Changing an antibody against an aldo/keto reductase

The target is an aldo/keto reductase from Lactobacillaceae: MALEHAEVGNAINKSGIKREDIFLTTKAQTSGYRETKKGIDESLIRAQQDYFDLMIIHWPMSDSLGTYQALEEAYQAGKLRSIGLSNFNHDQVNEIMNNFDTKPVVDQIETSVFKQQKKMHKYLIENNIVHESWSPLGEG

The starting antibody Fv, numbered sequentially along each chain, is: VH: EVQLVESGGGLVQPGGSLRLSCAASEFTFSKYRMSWVRQAPGKGLEWVSVITALGTTKYADSVKGRFTISRDNSKNTLYLQMNSLRAEDTGVYYCAREEGHYFDYWGQGTLVTVSS VL: DIQMTQSPSSLSASVGDRVTITCQASQDIRGDLNWYQQKPGKAPKLLIFDANKLHTGVPSRFSASGSGTDFTFTISSLQPEDIATYYCHQNRFPPWTFGQGTRLEIK

The predicted pose of the binder on its target:
């Protein structure tokens, strides 16, 4: 985790590519408000970045509301440009949506045409239309 | 079908107070964000305030410090306490349910007139 | 605050006409734009959410498209009951803001 952030930060800084031309994605590895608030700041320091373009809550945990609160505060402070939810079901996404102002990026909720949506999602990925960072700061 | 019924509007002098109510039925009220949206006579729509399912509130700058949104989930009722009313607060006040942060059901509105 | 500018402010059209209304955001709101219809003396009614998705029960003659800052709302064949004021609404950044409205009349 810490090594991956530092390695990505070093690579970005040496790349000669403008930061605004890089889409940097990472994952929240903490649960709860205090732990996640601290974790976001530590991740930015390790990555040597002022912001991430996307931070994902990878799994619903025991305190997803507290976790999301920390991400939303970071978003409002300019430390995150977007917030993502992965592996959340419809009710879990709705609970987040009903309690916070910042809409998440969600790719796990399927509507009544589940089979057709899977096919569309696969198509978008195979044709490079849906893109996460080419160098995600990911653990797991 | 979702139903939202506002009440409590009326004529009030500048500096006065009113409390609006919105009775909700035919959905699980406690699970939804709820907003007040207003419309001055002959004008467009203006978001006023929101309360989340768990009770966190937000206000438009024009009403901060004067208006208080609240909810009573046991009574399925949304409230707006309006203090220090001004002429520019005149309008129809709608109660609205939020889905995905858009207003999918609206009440019929209640008229608030602030005039000397 | 994000300003939403609708064009035109008003228009008249005949039954059967294709009607187009545009909405421009002062900054990128991705697809976080919704369309409401308000008939005279009535509350607003949601027509379209998330830029292009029809709300339940909305007739198929209504459609919309756009992303970023430029959005379009279309009635493919105007009906007499479509006399209303139409509002766009952004829900990406608080305070959530509406366009000034487009008043649609039948010639």
């Amino acid at each position: 985790m810490a090594l991956e952030h530092a390695e990505v930060g070093n690579a970005i800084n040496k790349s000669g590519i403008k930061r605004e031309d890089i889409f940097l994605t990472t994952k929240a590895q903490t649960s709860g408000y205090r732990e996640t608030k601290k974790g976001i700041d530590e991740s930015l320091i390790r990555a040597q970045q002022d912001y991430f373009d996307l931070m994902i809550i990878h799994w619903p945990m025991s305190d997803s509301l507290g976790t999301y609160q920390a991400l939303e505060e970071a978003y409002q402070a300019g430390k995150l440009r977007s917030i993502g939810l992965s592996n959340f079901n419809h009710d879990q996404v709705n609970e987040i949506m009903n309690n916070f102002d910042t809409k998440p990026v969600v790719d796990q909720i399927e509507t009544s045409v589940f089979k057709q949506q899977k096919k569309m999602h696969k198509y978008l990925i195979e044709n490079n239309i849906v893109h996460e960072s080419w160098s995600p700061l990911g653990e797991g | 079908e979702v139903q939202l019924v506002e009440s409590g509007g009326g004529l009030v002098q500048p500096g006065g107070s009113l409390r609006l109510s919105c009775a909700a039925s035919e959905f699980t009220f406690s699970k939804y964000r709820m907003s007040w949206v207003r419309q001055a006579p002959g004008k467009g729509l203006e978001w006023v305030s929101v309360i989340t399912a768990l009770g966190t509130t937000k206000y438009a700058d024009s009403v901060k410090g004067r208006f208080t949104i609240s909810r009573d989930n046991s009574k399925n009722t949304l409230y707006l306490q309006m203090n220090s009313l001004r002429a520019e607060d005149t309008g129809v006040y709608y109660c609205a349910r939020e889905e995905g942060h858009y207003f999918d059901y609206w009440g019929q509105g209640t008229l608030v007139t602030v005039s000397s | 605050d994000i300003q939403m500018t609708q064009s035109p402010s008003s228009l008249s059209a005949s039954v059967g006409d294709r009607v187009t209304i545009t909405c421009q955001a002062s900054q990128d709101i991705r697809g976080d734009l919704n369309w409401y219809q308000q008939k005279p003396g009535k509350a607003p009614k949601l027509l379209i959410f998330d830029a292009n998705k029809l709300h339940t029960g909305v007739p198929s003659r209504f459609s919309a498209s756009g992303s970023g800052t430029d959005f379009t709302f279309t009635i493919s064949s105007l009906q007499p009951e479509d006399i209303a004021t139409y509002y766009c609404h952004q829900n990406r950044f608080p305070p959530w803001t509406f366009g000034q409205g487009t008043r649609l009349e039948i010639k």

All structures and binding effects described here are computational predictions, not measurements.

Do VH R33N and VH K58R leave affinity intact? Prediction: No, it drops sharply. In the starting design, VH R33 in CDR-H1 rests against target N98 and hydrogen-bonds to the backbone of target F100. Both it and VH K58 in CDR-H2 form salt bridges with target D101. The mutant has no reliable pose, but a short, neutral asparagine is the likelier problem, since arginine at 58 preserves the charge.

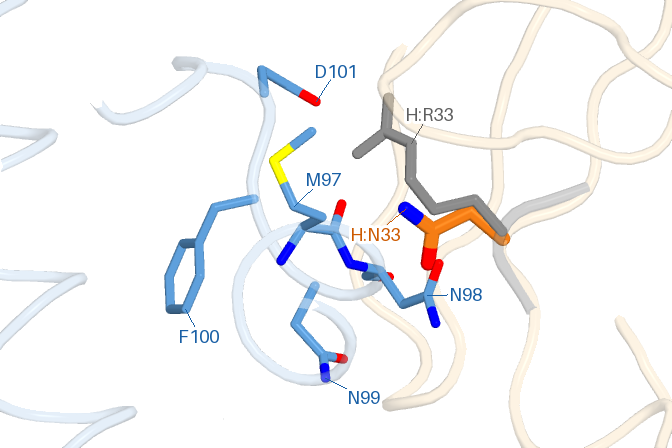
VH R33N is overlaid on the earlier pose near target M97 to D101, with the old side chain gray, the new one orange and the target blue. The close-ups each come from a single predicted structure, whose polar contacts are dashed; the description keeps to bonds found in a majority of the models.

Would VH K31E and VH H101Y help or hurt the interaction? Prediction: Hurt, badly. VH K31 binds target N98 through its own backbone, while VH H101 in CDR-H3 hydrogen-bonds to the backbone of target M97, F100 and D101. The mutant cannot be placed with confidence, so either the charge reversal or the larger ring could be responsible.

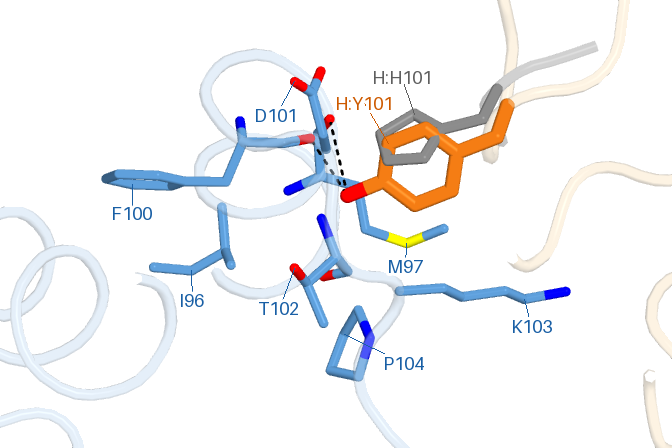
VH H101Y is shown with target I96, M97 and F100 to P104.

What consequence do VH A53Y and VH H101L have for binding? Prediction: It becomes much weaker. VH A53 in CDR-H2 lies backbone to backbone with target N98, where a tyrosine may be too bulky. Leucine also gives up the histidine's polar ring. With no dependable pose, the two effects cannot be separated.

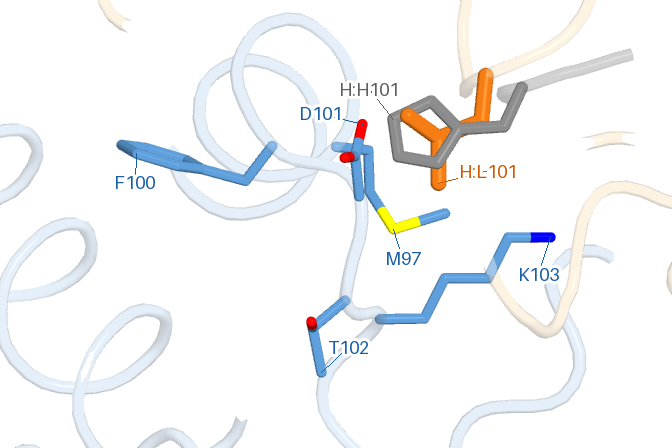
VH H101L is shown with target M97 and F100 to K103.

Do VL N91W and VL F93I improve complementarity? Prediction: No, binding worsens. In CDR-L3, VL N91 only grazes target K103, and VL F93 grazes target Y75. The mutant's pose is uncertain, and such faint contacts explain little, though tryptophan may crowd the lysine.

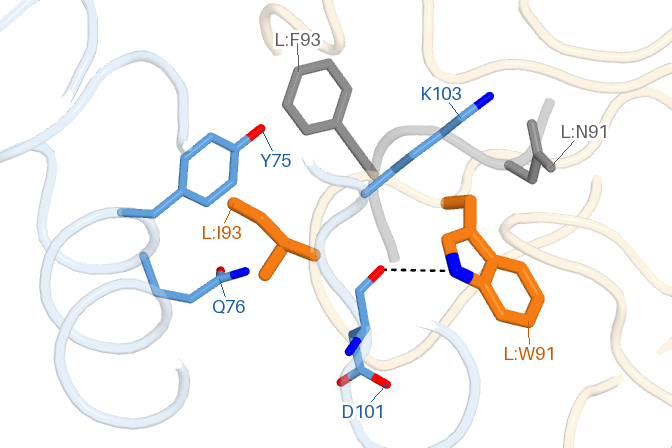
VL N91W and F93I are shown with target Y75, Q76, D101 and K103.

How do VH K58R and VL N91D affect target engagement? Prediction: Probably stronger engagement. VH R58 keeps the salt bridge to target D101, with less packing. VL D91 turns a glancing contact into a salt bridge with target K103, which already pairs with VL D32. The backbone of VH G100 also gains a hydrogen bond to target N98. The added charge pair is a plausible cause, although neither change is tested alone. Both carry forward in the best design so far, called the incumbent.

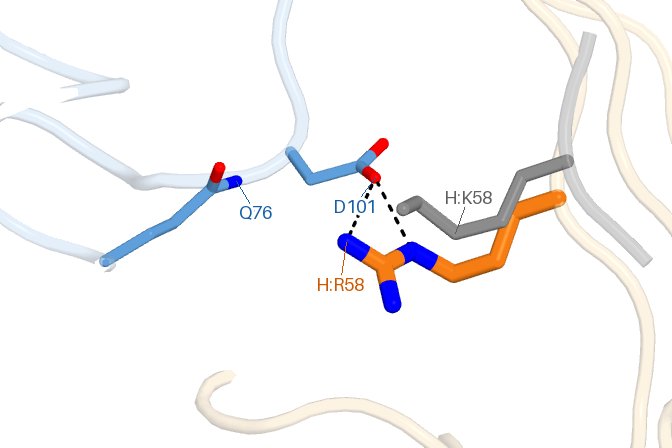
VH K58R is shown with target Q76 and D101.

Do VH R58K and VH H101Y preserve the incumbent's affinity? Prediction: No, it drops. Lysine still pairs with target D101. Tyrosine packs against target M97, F100, D101 and K103 and keeps the hydrogen bond to the F100 backbone, but loses the one to M97. VH G100 also loses its bond to target N98, suggesting that the larger ring unsettles CDR-H3.

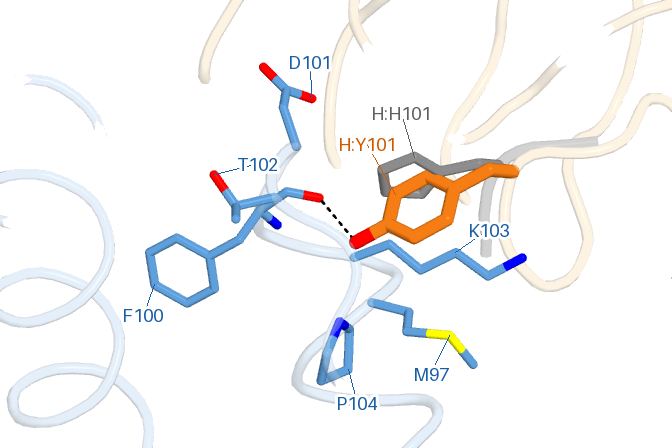
VH H101Y is shown with target M97 and F100 to P104.

Would VH T52K and VH R58H help or hurt? Prediction: Neither, really. In CDR-H2, VH K52 keeps the threonine's packing against target N99 and adds a salt bridge to target D101. VH H58 trades its salt bridge with that aspartate for a hydrogen bond and packing. Gain and loss may cancel, and the incumbent stays.

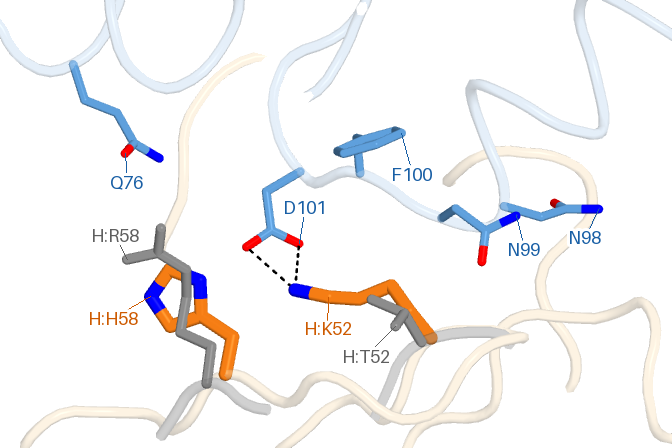
VH T52K and R58H are shown with target Q76 and N98 to D101.

What do VH L54W and VL D32N do to binding? Prediction: It becomes far weaker. VH L54 in CDR-H2 packs against target N99 and binds it through its own backbone. VL D32 in CDR-L1 pairs with target K103, a charge match that asparagine cannot supply. Tryptophan may also be too large, but no trustworthy pose emerges to settle the matter.

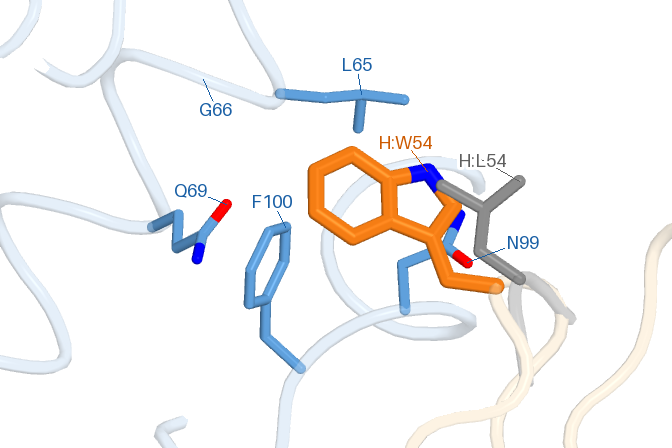
VH L54W is overlaid on the earlier pose near target L65, G66, Q69, N99 and F100.

Do VH E99I and VL D91S improve the fit to the target? Prediction: No, binding worsens. VH E99 in CDR-H3 hydrogen-bonds to target N94, whereas isoleucine finds no lasting partner. Serine only brushes target K103, giving up the salt bridge. The bonds from VH G100 to target N98 and from VH H101 to target M97 also disappear, so the acids may help seat CDR-H3.

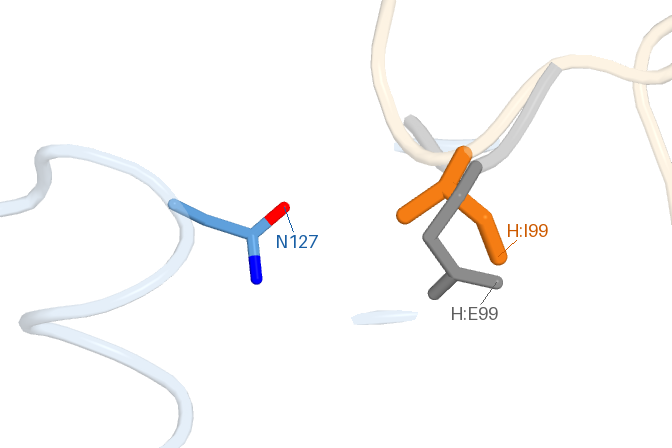
VH E99I is shown near target N127, with the old binder overlaid on the new pose.

What happens to engagement with VH R33F and VL D32A? Prediction: Probably much weaker engagement. These changes remove a charged partner from each of target D101 and K103, and nonpolar side chains cannot replace salt bridges. That is a likely explanation, although the mutant has no credible pose to inspect.

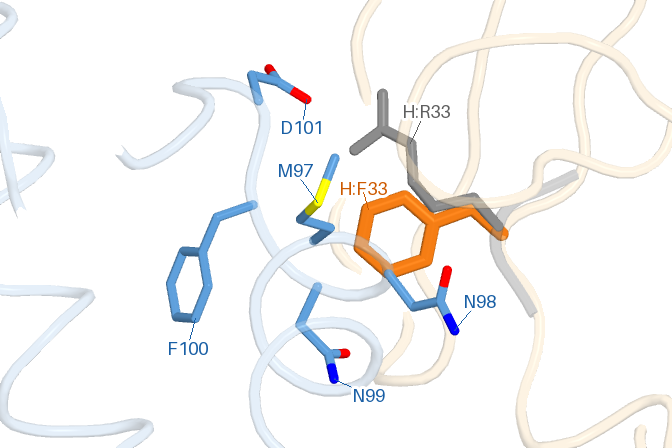
VH R33F is overlaid on the earlier pose near target M97 to D101.

Do VH L54R and VH H101L leave affinity intact? Prediction: No, it falls steeply. VH R54 keeps both contacts with target N99 and reaches target L65, but finds no salt bridge. VH L101 still packs against target D101 and K103, while losing contact with target M97 and the hydrogen bond to the target F100 backbone. These contacts do not clearly account for so large a fall.

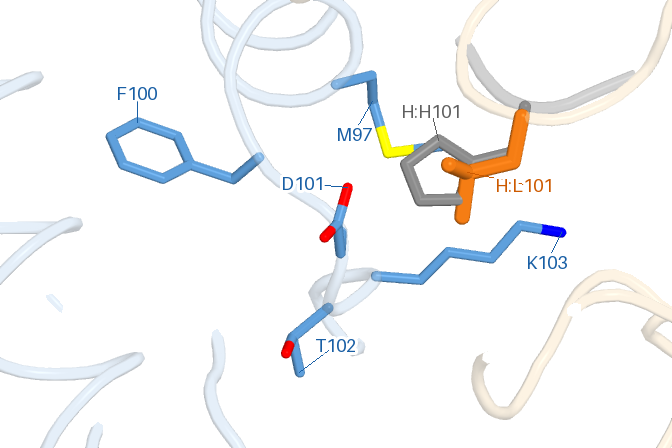
VH H101L is shown with target M97 and F100 to K103.

Would VL R30I and VL W96R help or hurt? Prediction: Neither, really. In CDR-L1, isoleucine makes hydrophobic contact with target V105, which the arginine hardly reached. In CDR-L3, VL R96 loses the tryptophan's packing against target D101 and forms no steady contact, despite its complementary charge. VL R92 gains packing on target K103 and hydrogen bonds to the backbone there and at target P104, while VH L54 loses its bond to target N99. The exchanges appear to balance, and neither change is kept.

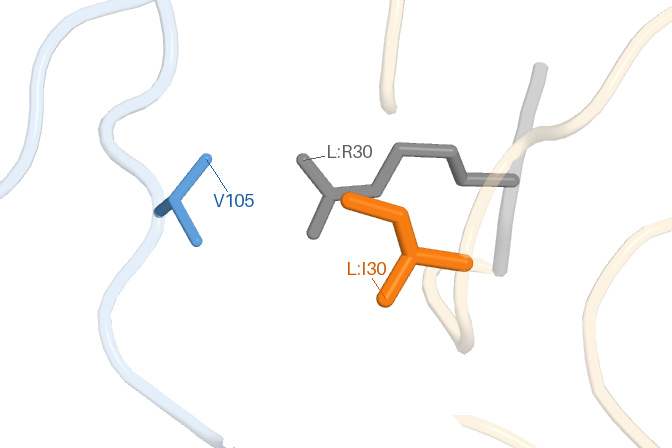
VL R30I is shown with target V105.

What consequence do VH R33G and VH T52V have for binding? Prediction: It becomes much weaker. Glycine removes the whole side chain that spans target N98, F100 and D101. Valine, beside target N99, keeps threonine's shape without its hydroxyl. The pose is unreliable, but three different replacements of VH R33 now accompany large predicted losses, pointing toward that arginine.

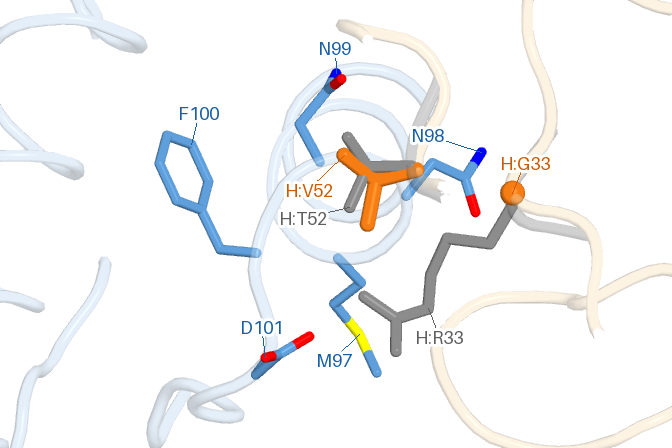
VH R33G and T52V are overlaid on the earlier pose near target M97 to D101.

Do VH T52K and VH G100K improve complementarity? Prediction: Yes, binding improves. VH K52 packs against target N98 and N99 and forms a salt bridge with target D101, this time with VH R58 retained. VH K100 lies against target M97, and its backbone bonds to target K103 instead of N98. VH A53 gains packing on target N98. Extra positive charge at the aspartate and broader packing may both contribute. This mutant becomes the incumbent.

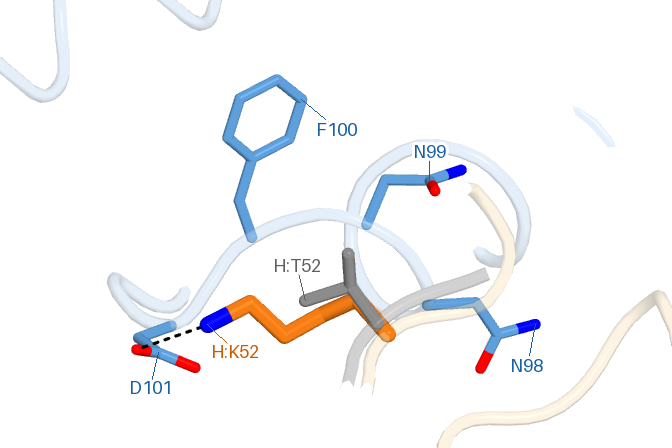
VH T52K is shown with target N98 to D101.

How do VH L54N and VH H101L affect engagement? Prediction: Probably stronger engagement. Asparagine keeps the existing contacts with target N99 and adds a hydrogen bond to its backbone. VH L101 gives up the bonds to target M97 and F100 but still packs against target D101 and K103, and VH K52 gains packing on target F100 and D101. VH H101L also appears in two mutants with large predicted losses, so its effect may depend on its neighbors, or those losses may stem from the accompanying changes. Both changes join the incumbent.

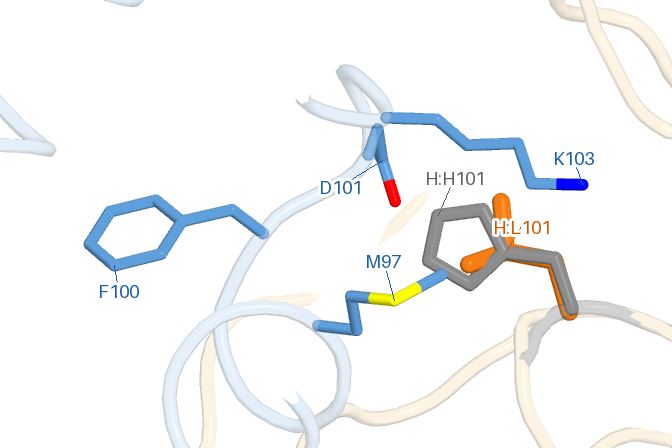
VH H101L is shown with target M97, F100, D101 and K103.

Do VH K52V and VH R58G leave affinity intact? Prediction: No, it drops sharply. Together they remove two salt bridges to target D101, and valine is probably too short to match the lysine's packing along target N99 to D101. Those losses are a reasonable explanation, though the mutant cannot be positioned reliably.

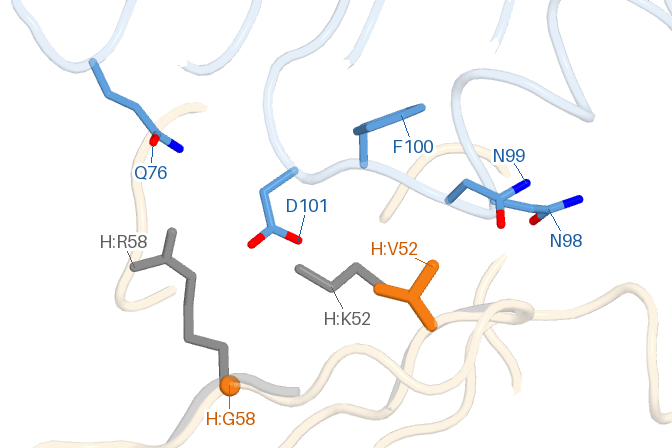
VH K52V and R58G are overlaid on the earlier pose near target Q76 and N98 to D101.

The best design overall carries VH T52K, L54N, K58R, G100K and H101L with VL N91D. It has a confidently modelled interface and is predicted to bind far better than the start.

Its sequence is: VH: EVQLVESGGGLVQPGGSLRLSCAASEFTFSKYRMSWVRQAPGKGLEWVSVIKANGTTRYADSVKGRFTISRDNSKNTLYLQMNSLRAEDTGVYYCAREEKLYFDYWGQGTLVTVSS VL: DIQMTQSPSSLSASVGDRVTITCQASQDIRGDLNWYQQKPGKAPKLLIFDANKLHTGVPSRFSASGSGTDFTFTISSLQPEDIATYYCHQDRFPPWTFGQGTRLEIK

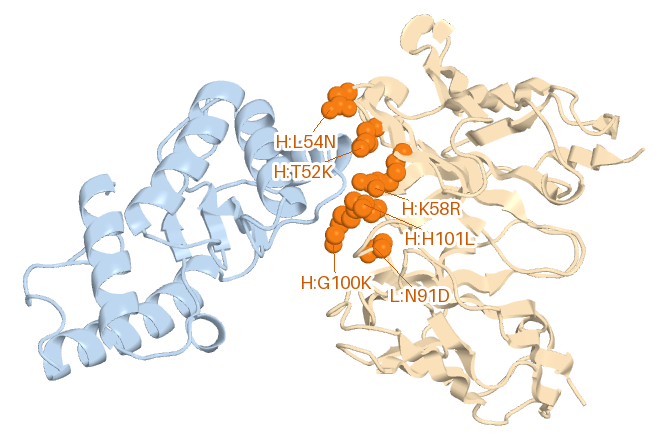
The final complex shows the target in pale blue, the binder in pale orange and the changed side chains as orange spheres.

The predictions favor a binder that matches two charges on one target loop. Target D101 takes long, positive side chains from VH R33, K52 and R58, with packing from VH L101 and VL W96. Target K103 takes short acids at VL D32 and D91. On the adjoining helix, target N98 and N99 suit backbone hydrogen bonds from VH K31, A53 and N54, with a small side chain at VH 53 and a compact polar one at VH 54. Target M97 offers packing for the long side chain of VH K100.

The predictions disfavor replacing VH R33, neutralizing either VL acid, or removing both positive charges at VH 52 and 58. They also argue against large aromatic rings at VH 53, 54 and 101 or VL 91, arginine at VH 54, and losing the acids at VH 31's neighboring interface position VH 99 and VL 91 together. Because every mutant carries two changes, each preference for a single position remains an inference.